User: The target is the antirepressor protein Cro from Enterobacteriaceae: MHECLKNKIHQKGLSQAGIARLIGLPQQVVSRWANGHQIPASRVLQLCEIMEWTVTPHELRPDIYPNPTDGLPCGNKCMANESLAVNNENHP
The starting design is an antibody Fv: VH: QVQLVQSGAEVKKPGASVKVSCKAFGYTFTKYDMHWVRQAPGQGLEWVGWINPKSGGTNYAQKFQGRVTMTRDTSISTAYMELSRLRSDDTAVYYCARDRHGTGALPIWGQGTMVTVSS VL: DIQMTQSPSSVSASVGDRVTIACRASESIDYNLNWYQQRPGKAPQLLIYAASRLASGVPSRFSGSGSGTDFTLTINSLQPEDFATYYCQQDYSSTSTFGGGTKLEIK

The two are predicted to dock like this:
Amino acid sequence: MHECLKNKIHQKGLSQAGIARLIGLPQQVVSRWANGHQIPASRVLQLCEIMEWTVTPHELRPDIYPNPTDGLPCGNKCMANESLAVNNENHP
Amino acid sequence: QVQLVQSGAEVKKPGASVKVSCKAFGYTFTKYDMHWVRQAPGQGLEWVGWINPKSGGTNYAQKFQGRVTMTRDTSISTAYMELSRLRSDDTAVYYCARDRHGTGALPIWGQGTMVTVSS
Amino acid sequence: DIQMTQSPSSVSASVGDRVTIACRASESIDYNLNWYQQRPGKAPQLLIYAASRLASGVPSRFSGSGSGTDFTLTINSLQPEDFATYYCQQDYSSTSTFGGGTKLEIK
């Protein structure tokens, strides 16, 4: 799971120090995320943007973004919440 | 189309300060960190530091702590490096260089600014 | 600061030769190693980033390898325009550093 983040950082040719500079946090914090520590909710979208959406909010925090398209920049109202929307009013 | 244009050559006396500017063209200035690298005549590259132009956050090589200040003006897409208490061994070409988003690799370089420190 | 040691400091070679330049870090820097070419009188140009990735527009005769502390830049089939000085750079830590450079002279 968080192996996915570490691998995607490498695959994109980024550095943990470079990401940390863009976020404004110590490199050690980004290293902890890459090694499986939970990413704070307030940082998920910022990190996804830096990663150019090669990692999604669902992949980072599935407990907050339970559907694969949750949090994606698709006009602010993602249309993909069909299964939960059918039984309630709206996406969980 | 992406370009970094630096201020012109400077001649300074020991003990003075110099401020080099680096104006960015053709990209979103606040999206990428800006690095400063110097090269004394006949010598290798020496990293001075970086600035995040969005936040203004900086980090400097230990050698330059207390003598270098990096700033920026986002309204004119310009970064600055000021070096104080100049010595003759600060004579070098000073480059600004933009990193790749999320790395410290430097694909875009300014033309360099020669700073000469002599009595 | 992480020290970067390049070897050799200079090398002479002929057109068509294969040249290998080494860079060693004082501690592990994972894959966060970049290579630059600097021709006389010019600003440096990025060749390789993330140890092995070619920068845009760089000929395929250039390649990079390594991880951890030991890295190499290889130039296959040396061309006259490859006469230059080559630098490695770590971007692993918050304070970046360059190697001392390797001057490549064409016989």
How does it sit on Cro?

Advisor: Its heavy chain surrounds Cro R21, numbering each chain sequentially. VH D33 and D99 form salt bridges with that arginine, VH W50 lies against it, and VH N52 hydrogen-bonds to its backbone. In CDR-H3, VH H101 meets Cro L22 and I50, while VH G102 pairs backbones with Cro S15. VL Y31, A50 and R53 cover Cro H10, Q11 and G13, and VL Y92 reaches Cro Q27. All structures and binding effects here are computed, and would take experiments to confirm.

User: Would the variant with G to L at VH position 102 bind less well than the starting design?

Advisor: Yes, it is predicted to bind less well. The glycine makes a main-chain hydrogen bond with Cro S15. Leucine adds bulk and restricts the backbone, but this variant has no reliably modelled pose, so the cause is unclear. The starting design remains the incumbent.

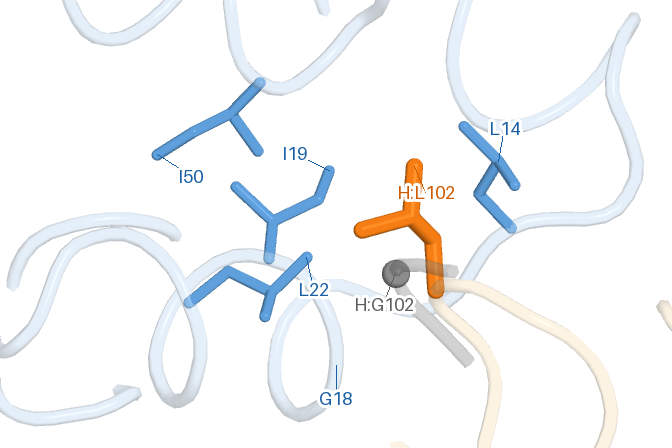
G to L at VH position 102 near Cro L14, I19, L22 and I50, with the old side chain gray, the new one orange and target residues blue. Only one of the repeated predictions is pictured each time, with dashes for its possible hydrogen bonds; the text counts only contacts that most of the models share.

User: Is a VL variant with Y to V at position 31, N to Q at 32 and Y to L at 92 a stronger or weaker binder?

Advisor: Weaker, by prediction. In the incumbent, VL Y31 rests on Cro H10, VL N32 grazes Cro L14 and S15, and the VL Y92 backbone bonds to Cro Q27. Losing two aromatic rings may cost packing, but the new contacts are uncertain and no single replacement can be blamed.

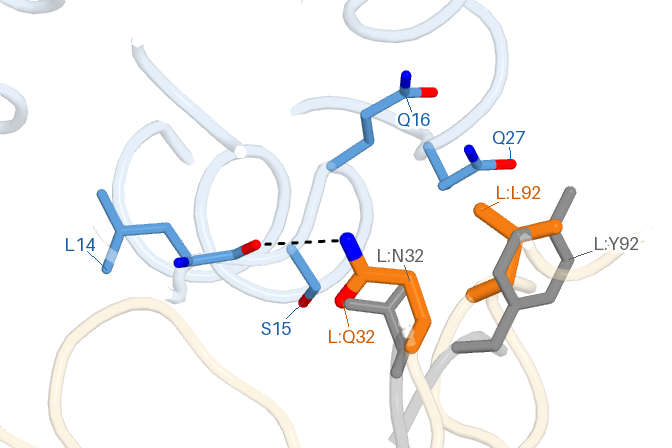
N to Q at VL position 32 and Y to L at 92, with Cro L14, S15, Q16 and Q27.

User: Verdict on G to A at VH position 104?

Advisor: Detrimental to predicted binding. The glycine lightly brushes Cro S15 and R21, and the alanine variant cannot be placed with confidence. Perhaps the loop needs glycine's flexibility here, or lacks room for even a methyl group.

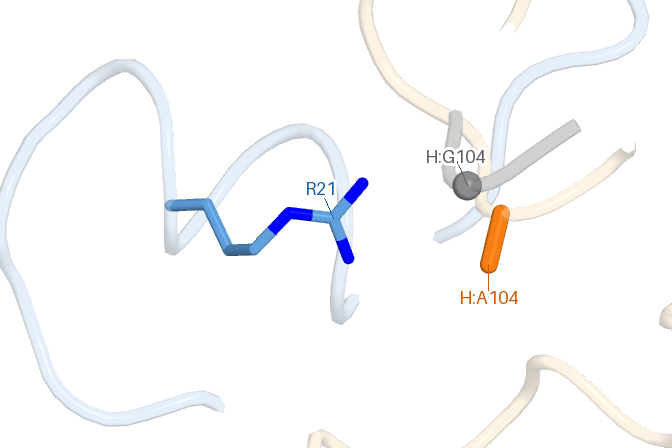
G to A at VH position 104, beside Cro R21.

User: What is the binding consequence of R to E at VL position 53 with S to G at VL position 94?

Advisor: Decline, as computed. VL R53 hydrogen-bonds to the backbone of Cro H10 and Q11, whereas VL S94 only skims Cro Q27. Glutamate cannot donate hydrogen bonds to backbone carbonyls, which may matter, though the pose is unresolved and the two replacements are not separated.

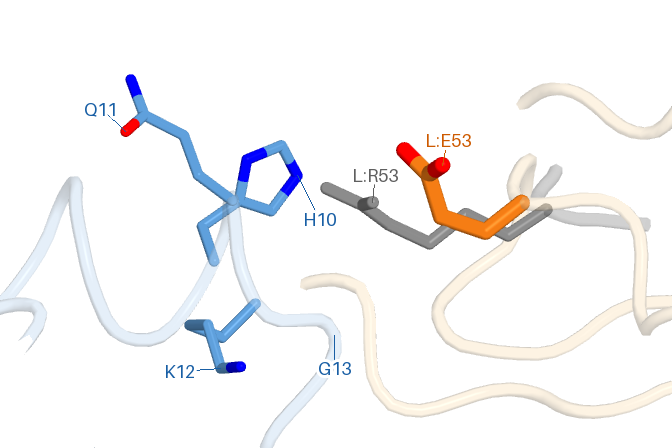
R to E at VL position 53, with Cro H10 through G13.

User: How would N to W at VL position 32 change the interaction?

Advisor: It is expected to weaken it. The asparagine makes only marginal contact with Cro L14 and S15. No dependable pose emerges with tryptophan, whose double ring may be too large for that space.

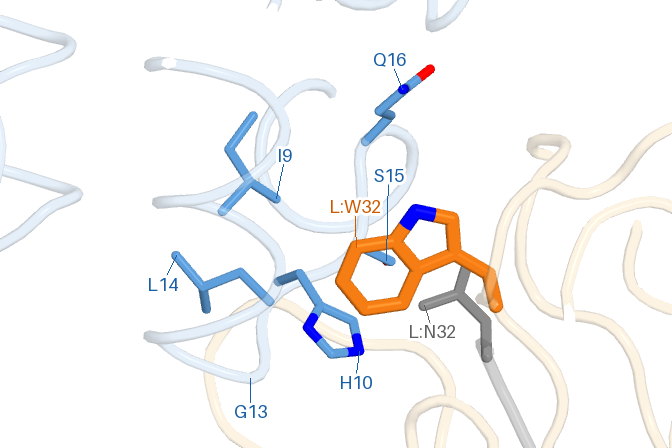
N to W at VL position 32, with Cro I9, H10 and G13 through Q16.

User: Can T to S at VH position 103, P to T at VH position 107 and N to V at VL position 32 together be regarded as beneficial?

Advisor: Yes, predicted binding improves, and this variant becomes the incumbent. VL V32 sits against Cro S15, which the asparagine hardly reached. VH S103 keeps only light contacts, giving up the threonine's packing on Cro L14 and its backbone bond to Cro R21. VH position 107 has no steady contact either way.

Elsewhere, VL D91 gains a hydrogen bond to Cro S15 and a salt bridge with Cro R21, while VL A50 leaves Cro G13. The loops may be settling differently, but the credit belongs to the set.

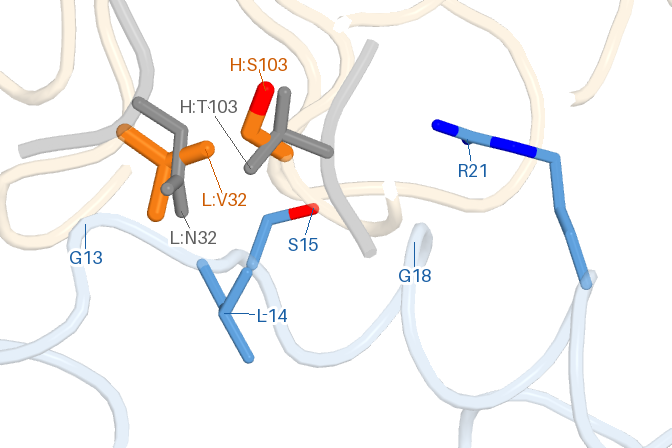
T to S at VH position 103 and N to V at VL position 32, with Cro L14, S15, G18 and R21.

User: Would Y to L at VL position 92, on its own, leave the design binding less well than the incumbent?

Advisor: Yes, less well in the prediction, so tyrosine stays. In this background either residue only grazes Cro A17 and Q27. VL Y31 loses a hydrogen bond that the incumbent makes to the Cro H10 backbone, suggesting that VL Y92 helps position the neighbouring loop.

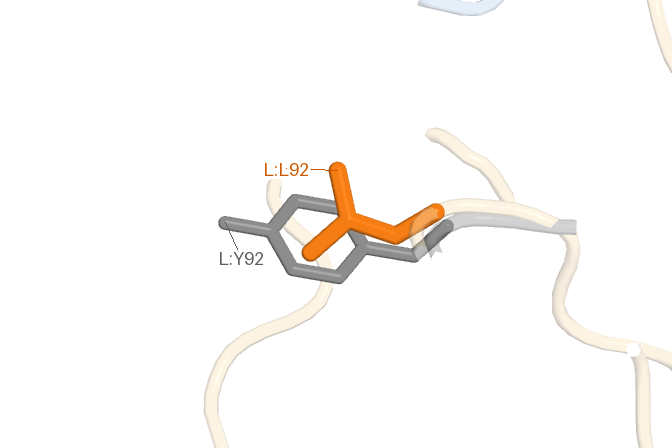
Y to L at VL position 92, with no Cro residue near enough to draw.

User: Is the variant with G to S at VH position 102, G to W at VH position 104 and Y to F at VL position 31 stronger or weaker?

Advisor: Far weaker, as modelled, and it has no trustworthy pose. VL Y31 bonds to the backbone of Cro H10 and L14, and phenylalanine lacks its hydroxyl. Both glycines lie by Cro S15, where tryptophan could crowd the interface. That fits the earlier alanine result at VH position 104 without isolating the cause.

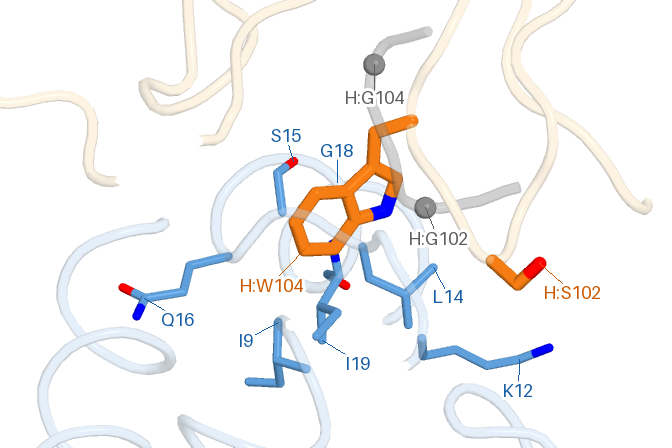
G to S at VH position 102 and G to W at 104, overlaid on the earlier design's pose near Cro L14, S15, G18 and I19.

User: Verdict on D to E at VH position 99?

Advisor: Beneficial for computed binding, and it is carried forward. Both acids form a salt bridge with Cro R21, but glutamate is one methylene longer. That reach may let the loop sit more comfortably, since VH H101 also gains a hydrogen bond to the Cro I50 backbone.

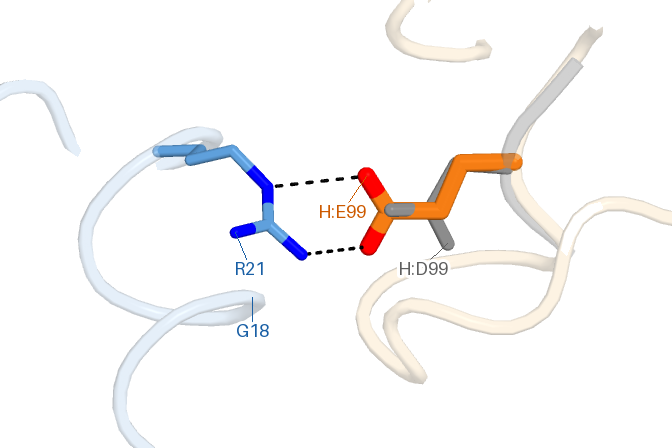
D to E at VH position 99, with Cro G18 and R21.

User: Give a verdict on the effect of W to K at VH position 50, G to Q at VH position 104 and R to Q at VL position 53.

Advisor: Decline, and the predicted drop is large. Lysine puts a positive charge where tryptophan lay against Cro R21, VH Q104 adds bulk near Cro S15, and VL Q53 is shorter than the arginine that bonded to Cro H10 and Q11. Any of these could contribute, but the variant's placement is too uncertain to tell.

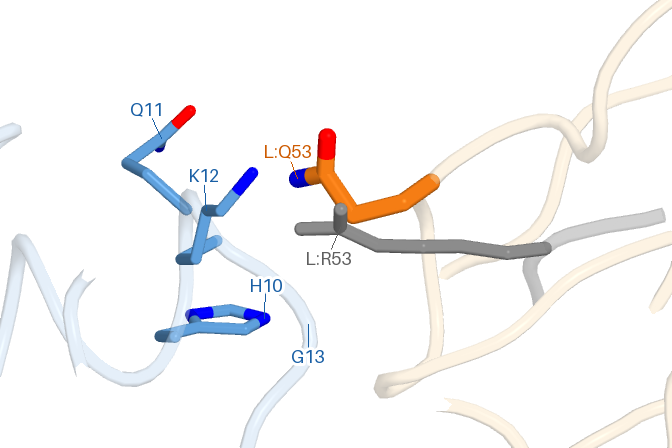
R to Q at VL position 53, with Cro H10 through G13.

User: How would H to I at VH position 101, G to L at VH position 102 and Y to A at VL position 31 change the interaction?

Advisor: They are predicted to weaken it greatly, so the incumbent stands. VH H101 touches Cro L22 and bonds to the Cro I50 backbone, while VL Y31 covers Cro H10 and bonds to the Cro L14 backbone. Isoleucine and alanine side chains cannot make such bonds, a plausible cost. Without a credible pose, the leucine's role near Cro S15 is unknown.

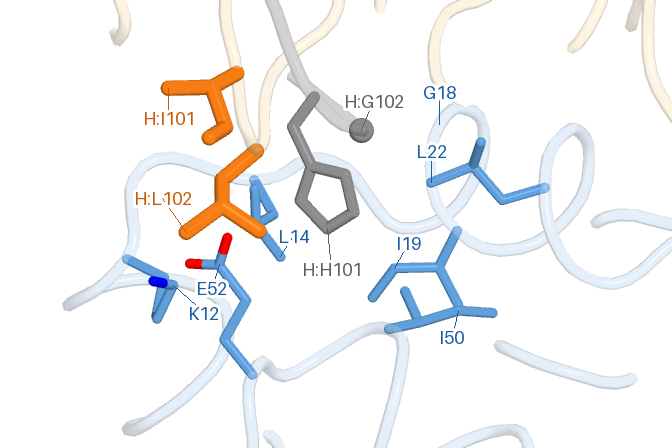
H to I at VH position 101 and G to L at 102, overlaid on the earlier design's pose near Cro L14, I19, L22 and I50.

User: Can a VH variant with D to I at position 33, H to Y at 101 and G to L at 102 be regarded as beneficial?

Advisor: Yes, it is modelled to bind better and becomes the incumbent. VH L102 keeps the backbone bond to Cro S15 and adds packing against Cro L14, I19, L22, I50 and M51, a hydrophobic patch suited to leucine. VH Y101 preserves the histidine's contacts and also reaches Cro E52. VH D33 by now only leans on Cro R21, without a salt bridge, and isoleucine extends that contact to Cro L22.

VL Y31 gains a bond to the Cro I9 backbone and VL A50 returns to Cro G13, though VL R53 loses its packing on Cro Q11. The same leucine appears in two losing variants, so its value seems to depend on its surroundings.

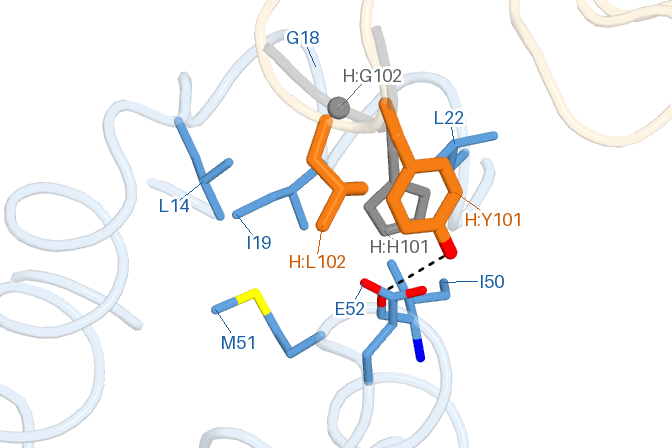
H to Y at VH position 101 and G to L at 102, with Cro L14, I19, L22, I50, M51 and E52.

User: Would the variant with W to Q at VH position 50 and S to D at VL position 94 bind less well?

Advisor: No, it is expected to bind better, and both replacements are kept. VH Q50 still lies against Cro R21, so that contact needs no aromatic ring. Where serine only skimmed Cro Q27, VL D94 presses against Cro P26 and Q27 and bonds to the latter's backbone. VL Y31 adds contact with Cro G13, and the VL D91 backbone bonds to Cro S15. The wider light-chain contact may explain the gain, although neither replacement is tested alone.

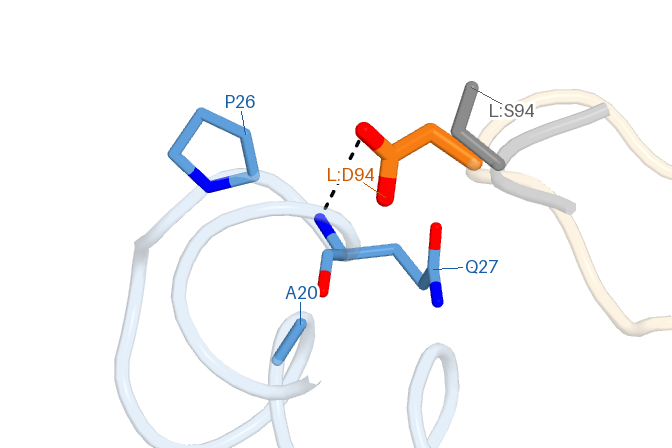
S to D at VL position 94, with Cro A20, P26 and Q27.

User: Does N to W at VH position 52 give a stronger or weaker binder?

Advisor: A much weaker one, by prediction. The asparagine's hydrogen bond to the Cro R21 backbone gives way to tryptophan packing against Cro L22. VH Q50 gains a bond to Cro R21 and VL Y92 settles on Cro Q27, but these apparently cannot make up for a small, well-placed polar group.

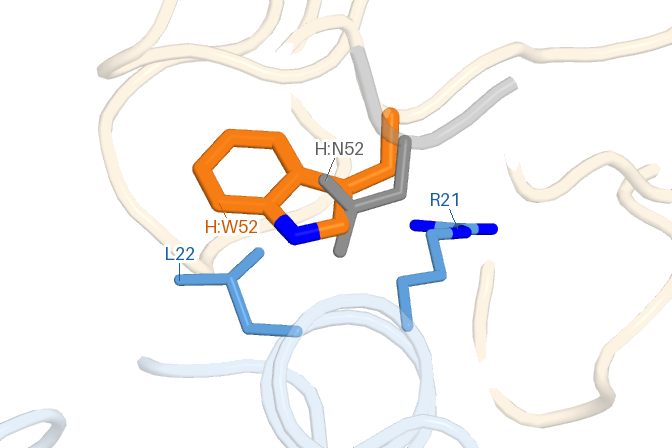
N to W at VH position 52, with Cro R21 and L22.

User: Verdict on I to F at VH position 33?

Advisor: Strongly detrimental to modelled binding. Phenylalanine retains contact with Cro R21 and L22 and adds Cro G18. Around it, however, VH K31 loses a salt bridge with Cro E52, VH N52 loses its bond to the Cro R21 backbone, and VH Y101 leaves Cro L22. Despite new contacts, such as VH R100 bonding to the Cro K12 backbone, the ring seems to displace more valuable ones.

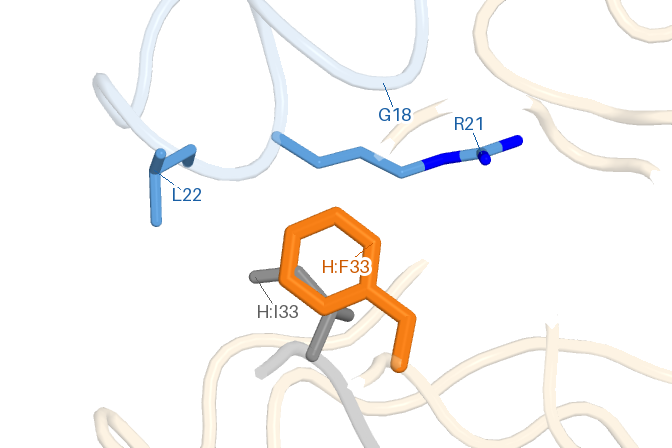
I to F at VH position 33, with Cro G18, R21 and L22.

User: What does E to Q at VH position 99 do to binding?

Advisor: Decline, according to the prediction. The salt bridge with Cro R21 becomes a hydrogen bond, VL Y31 leaves Cro G13, and VL D91 loses its backbone bond to Cro S15. New contacts from VH Q50, R100 and S103 do not compensate. Glutamine is about the size of glutamate, so the charge probably matters.

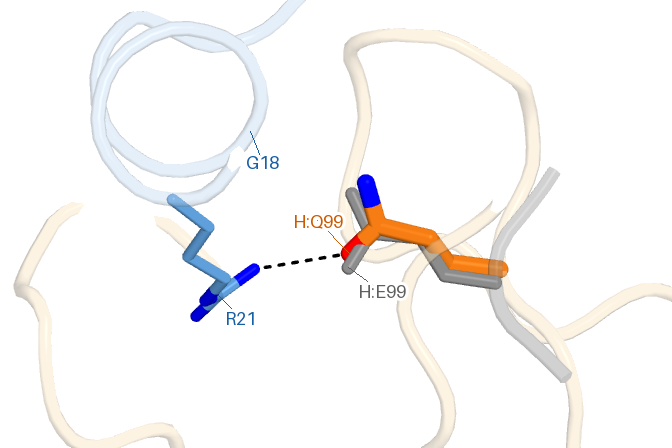
E to Q at VH position 99, with Cro G18 and R21.

User: Which design is best overall?

Advisor: The incumbent, which has a confidently modelled interface and is predicted to bind far better than the start. It carries I33, Q50, E99, Y101, L102, S103 and T107 in VH, and V32 and D94 in VL.

Its sequence is: VH: QVQLVQSGAEVKKPGASVKVSCKAFGYTFTKYIMHWVRQAPGQGLEWVGQINPKSGGTNYAQKFQGRVTMTRDTSISTAYMELSRLRSDDTAVYYCARERYLSGALTIWGQGTMVTVSS VL: DIQMTQSPSSVSASVGDRVTIACRASESIDYVLNWYQQRPGKAPQLLIYAASRLASGVPSRFSGSGSGTDFTLTINSLQPEDFATYYCQQDYSDTSTFGGGTKLEIK

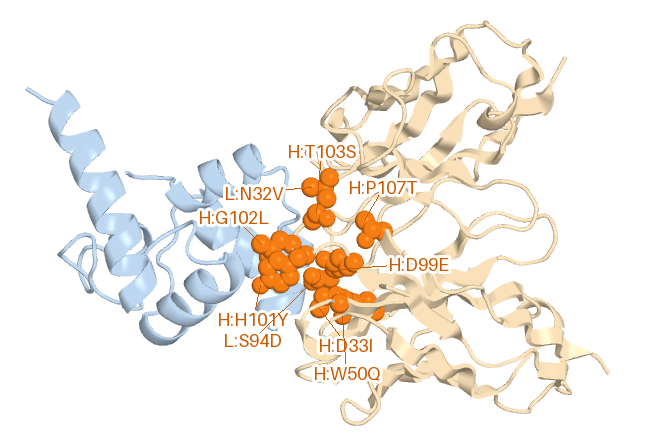
The whole final complex, with Cro pale blue, the Fv pale orange and side chains that differ from the start as orange spheres.

User: What does Cro want from a binder?

Advisor: The predictions favor negative charge around Cro R21, supplied by VH E99 and VL D91, with VH I33 and Q50 packed alongside and VH N52 bonding to its backbone. They favor covering the hydrophobic patch around Cro L22 with VH Y101 and L102, which succeed as a set with VH I33.

On the light chain, they favor the hydrogen-bond donors VL Y31 and R53 along the backbone from Cro I9 to L14, compact VL V32 against Cro S15, and VL D94 at Cro P26 and Q27. The last two are supported only in combinations. VL Y92 is worth keeping despite little direct contact.

They disfavor large aromatics at VH positions 33 and 52 or VL position 32, loss of the charge at VH position 99, and added bulk at VH G104. Extra packing appears to help when the existing backbone hydrogen bonds survive it.